User: A tryptophan on a helix stands out at this site on the target, an RNA-binding S4 domain-containing protein from Synechococcaceae.

The target sequence is: MSAPPLELGLFLKWVAAVDTGGQAKLIIQDGQVLLNGVVETRRRKKLTLGDRITWRGRTWVVGDPLS

The starting nanobody is: QVQLVESGGGLVQAGGSLRLSCAASGRTSSINIMGWFRQAPGKEREFVAAITLRSGGTYYADSVKGRFTISRDNAKNTVYLQMNSLKPEDTAVYYCAALVIRPGGGGGLIYVYWGQGTQVTVSS

Structure prediction before any mutation:
């Protein structure tokens, strides 16, 4: 059984808890987040290996937890 | 490289309490944050609580503030979720998760590790 997929909104809530304590759902809906260079407004968008998430000048890249 | 094992789920009456545990093993020194998510049938998976392992800062979803407490045992690579004043709407599979961020330009390279989940059922 593989792990549940990571959604964009869940990722941002987690990152916001670490970095800002912020309001992840509003930042996605406002179009502040780029997924692979393109604005993504769907908080339930599933992230996959190699996806690049950019917010406020920071870019995270999804890595393979098994590698 | 990181394995997570949840325990402590079960059936409990409304108003009751449960304590969930998540034991991390493997390359645990690299973990930046641990937390809990939950998913009820037919609903999206939602954030519940998180704790930063360096600073001990804690964060909670609004729906659980004042009722749930996340904590850690420094010696055991274990985090806990104390769940008090449980309600039927807390019924869900609870997943432990760990976030590892490796250095890099910008935000870095992220890895997310998930446990298999533990069922919590709150009866009325």
């Amino acid at each position: 059984m593989s792990a549940p997929p990571l959604e964009l909104g869940l990722f941002l809530k987690w990152v916001a808890a670490v970095d800002t304590g912020g309001q992840a759902k509003l930042i996605i809906q406002d179009g502040q987040v780029l997924l692979n260079g393109v604005v993504e407004t769907r908080r339930r968008k599933k992230l996959t290996l190699g996806d690049r998430i950019t917010w406020r000048g920071r870019t995270w890249v999804v890595g393979d937890p098994l590698s | 490289q990181v394995q997570l094992v949840e325990s402590g789920g079960g059936l409990v009456q409304a108003g009751g309490s449960l304590r969930l545990s998540c034991a991390a093993s493997g390359r645990t020194s690299s973990i930046n944050i641990m937390g809990w998510f939950r998913q009820a049938p037919g609903k999206e998976r939602e954030f519940v609580a998180a704790i930063t392992l360096r600073s001990g800062g804690t964060y909670y979803a609004d729906s659980v503030k004042g009722r749930f407490t996340i904590s850690r045992d420094n010696a055991k690579n274990t985090v806990y979720l104390q769940m008090n004043s449980l309600k039927p709407e807390d019924t869900a599979v609870y997943y432990c998760a760990a976030l590892v961020i490796r250095p890099g330009g910008g935000g870095g390279l992220i890895y997310v590790y998930w446990g298999q989940g533990t069922q919590v059922t709150v009866s009325s």

How should I read changes to this binder?

Advisor: Structures and binding effects here are all calculated, not measured. Numbering is sequential along each chain. Each design modifies the reference, the best binder so far.

User: What happens with I33A, A50L, G108Y and I110V together?

Advisor: The starting binder has no reliable pose, so its contacts are unknown. Predicted affinity rises, making this the reference. Binder A33 and L50 pack on target W14. In CDR3, Y108 forms backbone hydrogen bonds with target T59 and V61, and V110 with V61 and G63. Both touch target W60, and V110 also meets F11 and V15. Strand pairing beside hydrophobic packing probably anchors the binder, though no single change can be credited.

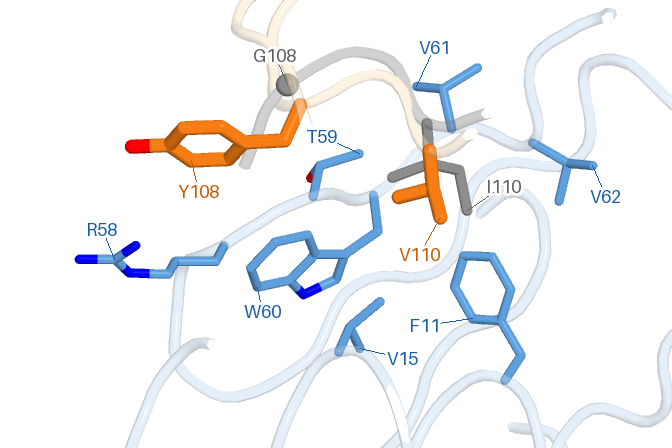
I110V and G108Y near target F11, V15 and R58 to V62, with old side chains gray, new ones orange and target residues blue. The close-ups each come from a single predicted structure, whose polar contacts are dashed; the text follows the consensus of the predictions, so the two can differ.

User: And I101W in CDR3?

Advisor: I101 rests on target V18. The change is strongly disfavored by the calculation. No dependable pose remains, perhaps because the indole is too bulky here.

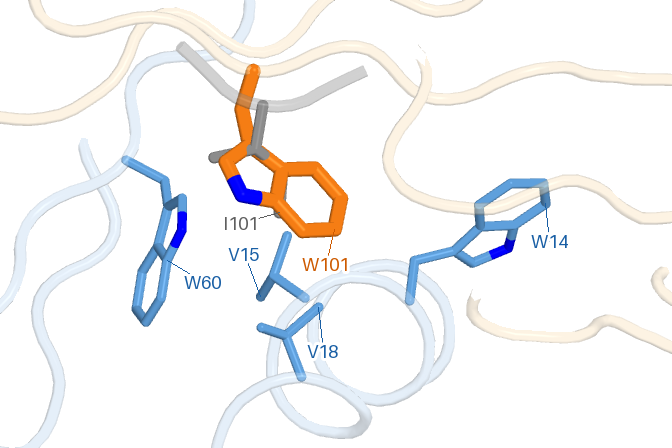
I101W with target W14, V15, V18 and W60.

User: What about Y108A?

Advisor: Y108 pairs with the target strand and lays its ring on W60. Predicted affinity hardly moves, so the reference stays. Alanine loses the packing but keeps the hydrogen bonds, suggesting that the backbone matters more than the ring.

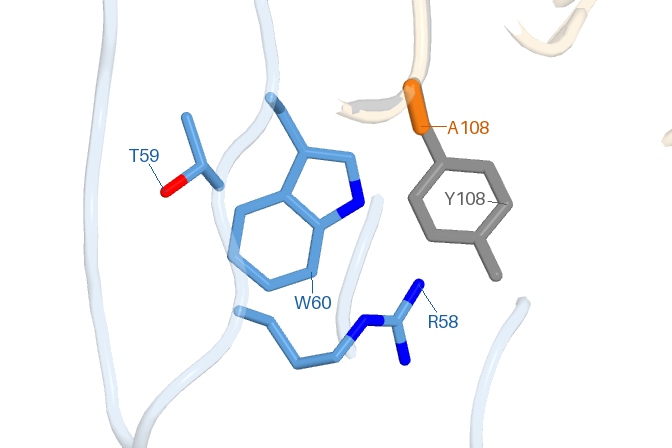
Y108A with target R58, T59 and W60.

User: Suppose we combine T52F, S55N, L99A and Y108W.

Advisor: In CDR2, T52 touches target A17 and V18, while S55 has no steady partner. L99 packs on target W14, and Y108 lies along the strand. This design underperforms badly in silico and has no reliable pose. Larger rings may crowd the interface, or alanine may leave a gap, but the causes cannot be separated.

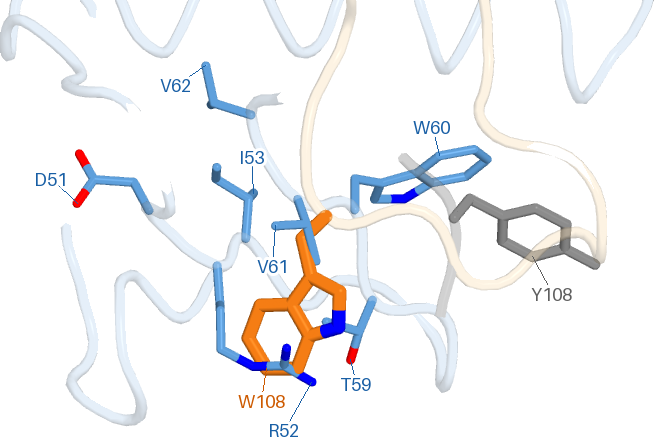
Y108W, laid onto the earlier design's pose, with target D51 to I53 and T59 to V62.

User: How about N32V, S55T, G105F and V110M?

Advisor: N32 touches target V18, S55 is free, G105 makes a backbone hydrogen bond to target R52, and V110 sits against F11, V15 and W60. Predicted affinity is lower, and the pose becomes uncertain. Methionine might fit poorly in valine's place, though any of the changes could be responsible.

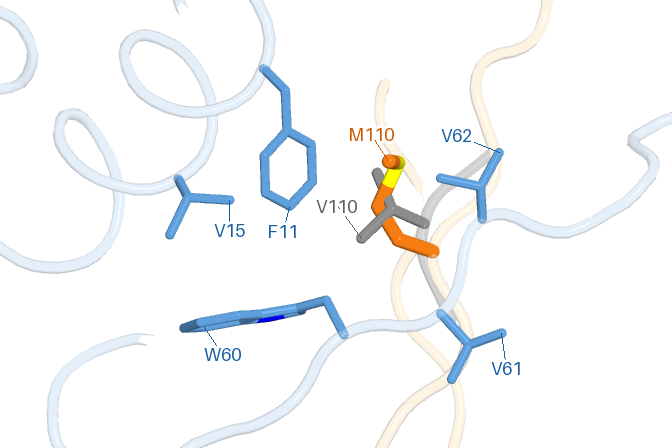
V110M with target F11, V15 and W60 to V62.

User: What does Y113V do?

Advisor: Y113, in CDR3, packs on target P65. Predicted affinity falls. Valine finds no lasting partner and the pose shifts. Aromatic rings stack well on proline, so the lost contact is a plausible cause.

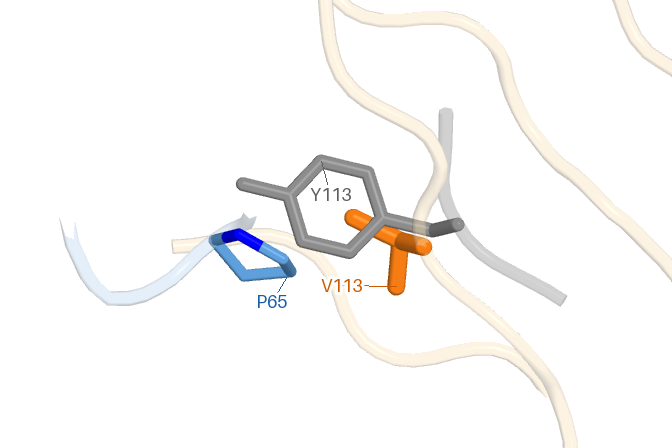
Y113V with target P65.

User: And L109I?

Advisor: L109 packs on target V61. The design outperforms the reference in silico and replaces it. Isoleucine only grazes target V61 and G63, and binder N32 and T52 lose packing, so the contacts do not explain the gain. Its branched side chain may favor a strand conformation.

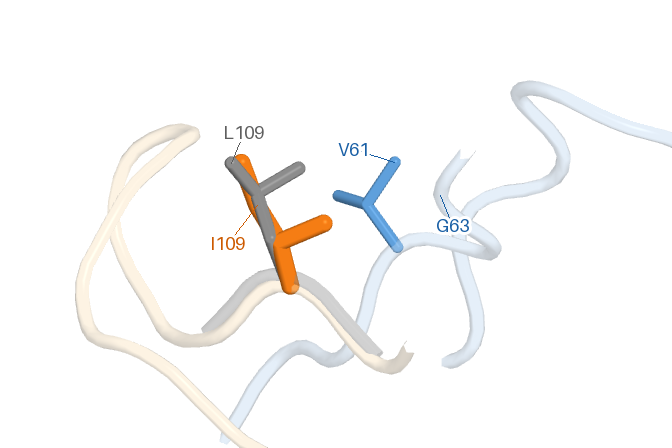
L109I with target V61 and G63.

User: What about Y59N in CDR2?

Advisor: Binder Y59 has no consistent contact at this stage. The calculation is about neutral, and tyrosine stays. Asparagine merely brushes target K13 and G22, apparently adding little.

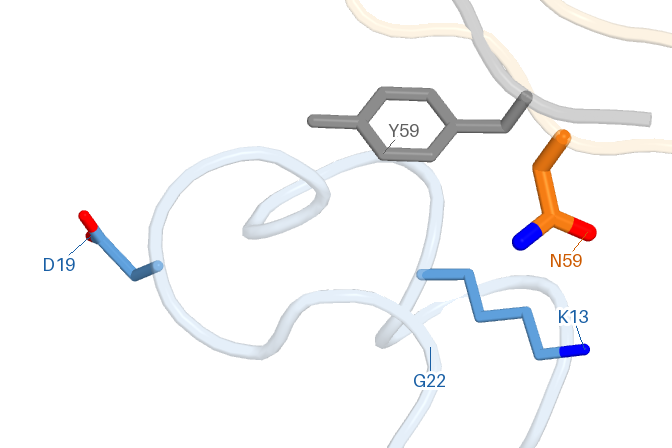
Y59N with target K13, D19 and G22.

User: And M34A in CDR1?

Advisor: M34 just reaches target W14. Predicted affinity is essentially unchanged, and the reference stands. Alanine loses that touch and binder F47 leaves target K13, so neither contact seems essential.

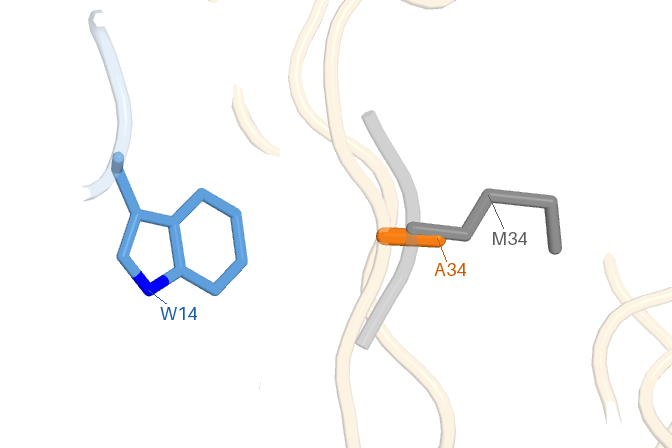
M34A with target W14.

User: What of L99T, G105V, Y108E and I109M together?

Advisor: L99 packs on target W14, G105 bonds to R52, Y108 pairs with the strand, and I109 skims V61 and G63. The design roughly ties in silico and is not adopted. Binder T99 still meets W14, and M109 packs on V61. E108 keeps the pairing and adds a salt bridge to target R58, while V105 loses the R52 bond. Gains and losses may cancel.

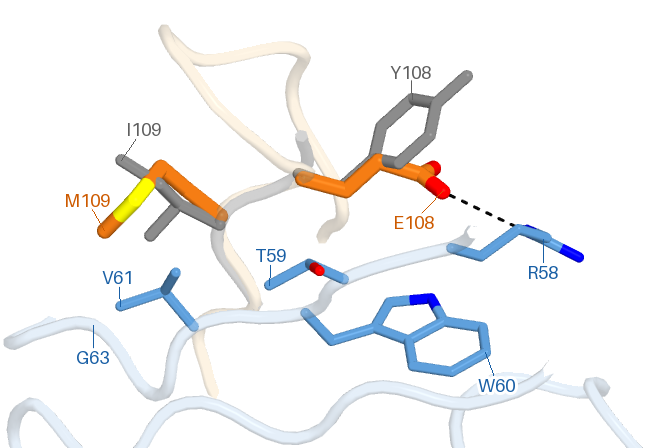
Y108E and I109M with target R58 to V61 and G63.

User: How does V112M fare?

Advisor: V112, in CDR3, lightly touches target L6 and P65. Predicted affinity is higher, giving a new reference. Methionine packs on target P4, L6 and W14, its long, flexible side chain probably filling hydrophobic space beyond valine's reach. Binder F47 also moves onto W14, and Y59 onto K13.

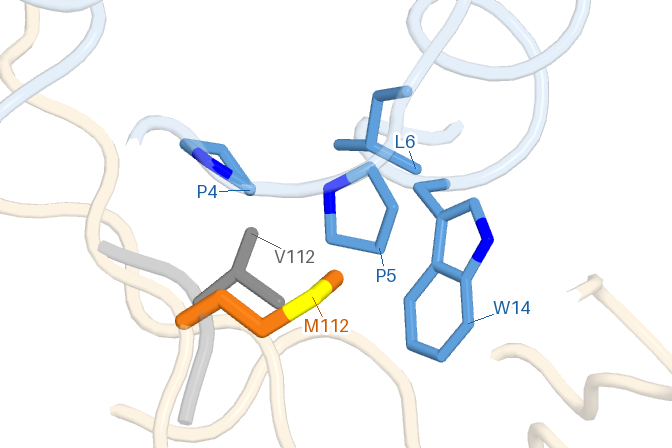
V112M with target P4, P5, L6 and W14.

User: What about G57I in CDR2?

Advisor: G57 has no regular partner. The calculation disfavors the change. Isoleucine reaches target G21, but binder N32 loses a hydrogen bond to the W14 backbone, and L50 and Y59 lose packing on target K13 and T20. The new contact may not repay that rearrangement in this setting.

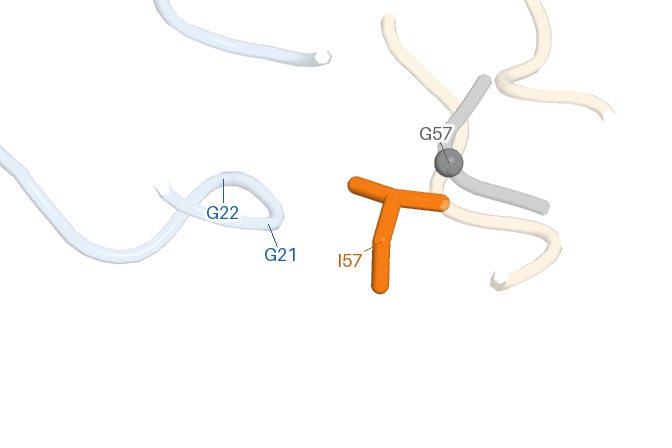
G57I with target G21 and G22.

User: And L50A, G107I and Y111K?

Advisor: L50 packs on target K13 and W14, G107 grazes T59, and Y111 lies on G63, D64 and P65. Predicted affinity falls sharply. Binder I107 reaches target V61, and K111 keeps the loop contacts while adding hydrogen bonds to S67. A50 still touches W14, but binder N32 and A33 lose their contacts with it. Looser packing there may contribute, though no change is isolated.

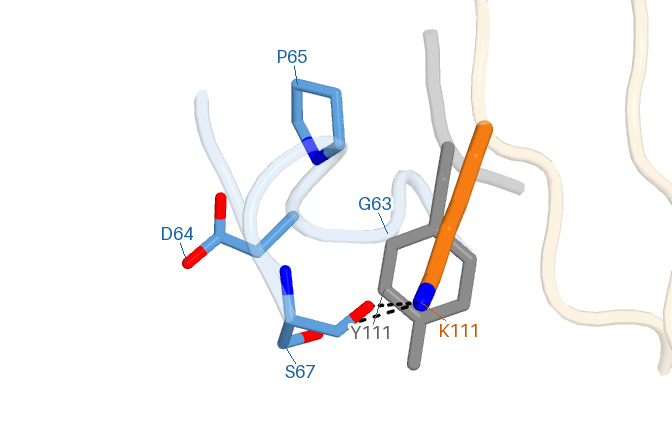
Y111K with target G63, D64, P65 and S67.

User: What if G57I comes with T52I and L99I?

Advisor: G57 is free, T52 brushes target K13 and A16, and L99 packs on W14 and V15. This combination is favored by the calculation and becomes the reference. Binder I52 packs on A16, I99 keeps W14, and I57 grazes target D19. Since G57I alone is disfavored, the gain probably depends on one or both companions, perhaps through better hydrophobic fit.

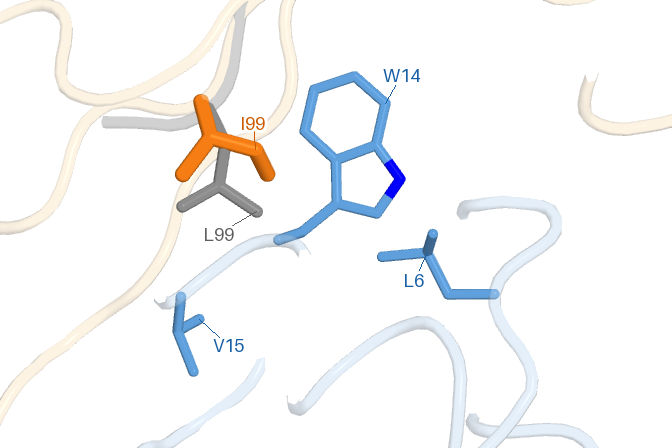
L99I with target L6, W14 and V15.

User: And I109V?

Advisor: I109 is in light contact with target V61 and G63. Predicted affinity holds about level, so isoleucine stays. Valine touches the same residues and is similarly branched, suggesting that the extra carbon matters little.

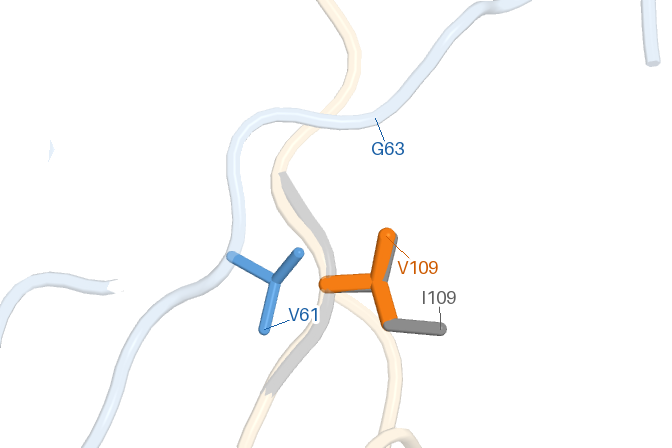
I109V with target V61 and G63.

User: What about G35Y, A97V and Y113W?

Advisor: G35 and A97 both skim target W14, and Y113 packs on P65. Predicted affinity is far lower, with no trustworthy pose. Added bulk may take the room W14 needs, although Y113W could also be responsible.

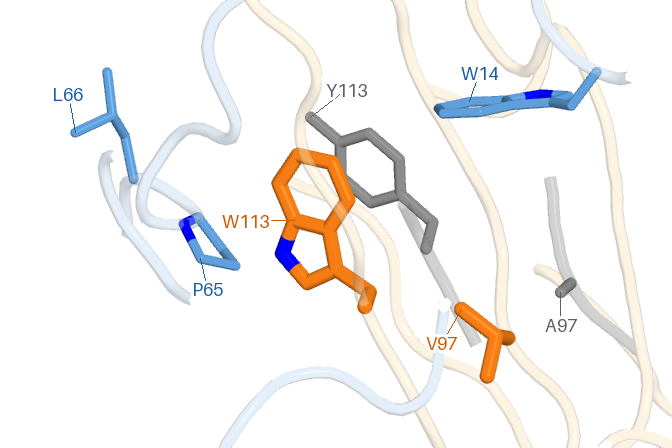
Y113W and A97V with target W14, P65 and L66.

User: Which design is best overall?

Advisor: The one that adds T52I, G57I and L99I to the earlier adopted changes. It far outperforms the start in silico, with a confidently modelled interface.

Its sequence is: QVQLVESGGGLVQAGGSLRLSCAASGRTSSINAMGWFRQAPGKEREFVALIILRSGITYYADSVKGRFTISRDNAKNTVYLQMNSLKPEDTAVYYCAAIVIRPGGGGYIVYMYWGQGTQVTVSS

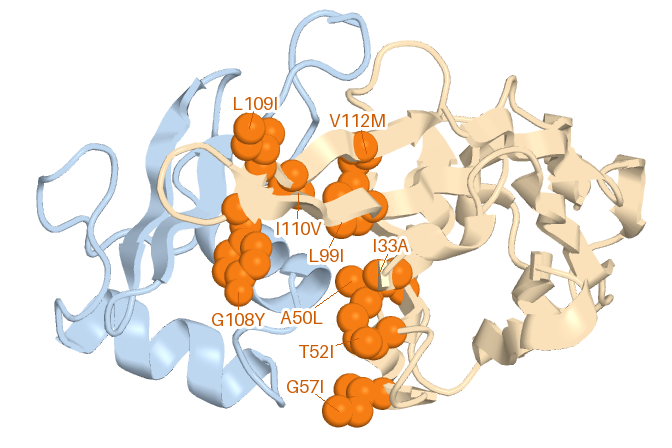
The whole final complex, with the target pale blue, the binder pale orange and side chains that differ from the start as orange spheres.

User: So what does this target want from a binder?

Advisor: The predictions favor a hydrophobic cradle for target W14, built from binder A33, L50, I99 and M112 plus framework F37 and F47. Methionine's reach at 112 has direct support.

They also favor CDR3 pairing with the target backbone at T59, V61 and G63. Binder position 108 tolerates varied side chains, 109 suits isoleucine or valine, and V110 fits against target F11, V15 and W60. Binder I52 and I101 supply aliphatic packing on target A16 and V15, while Y111 and Y113 cover P65.

Around the rim, binder Y59 hydrogen-bonds to the backbone of target V18 to T20, and E44 forms a salt bridge with target K46, though neither is shown to be necessary.

The calculations argue against tryptophan at binder 101, valine at 113, G57I alone and, less certainly, extra bulk at 35 and 97. Added contacts at the edge do not reliably raise predicted affinity, especially when those around W14 are lost.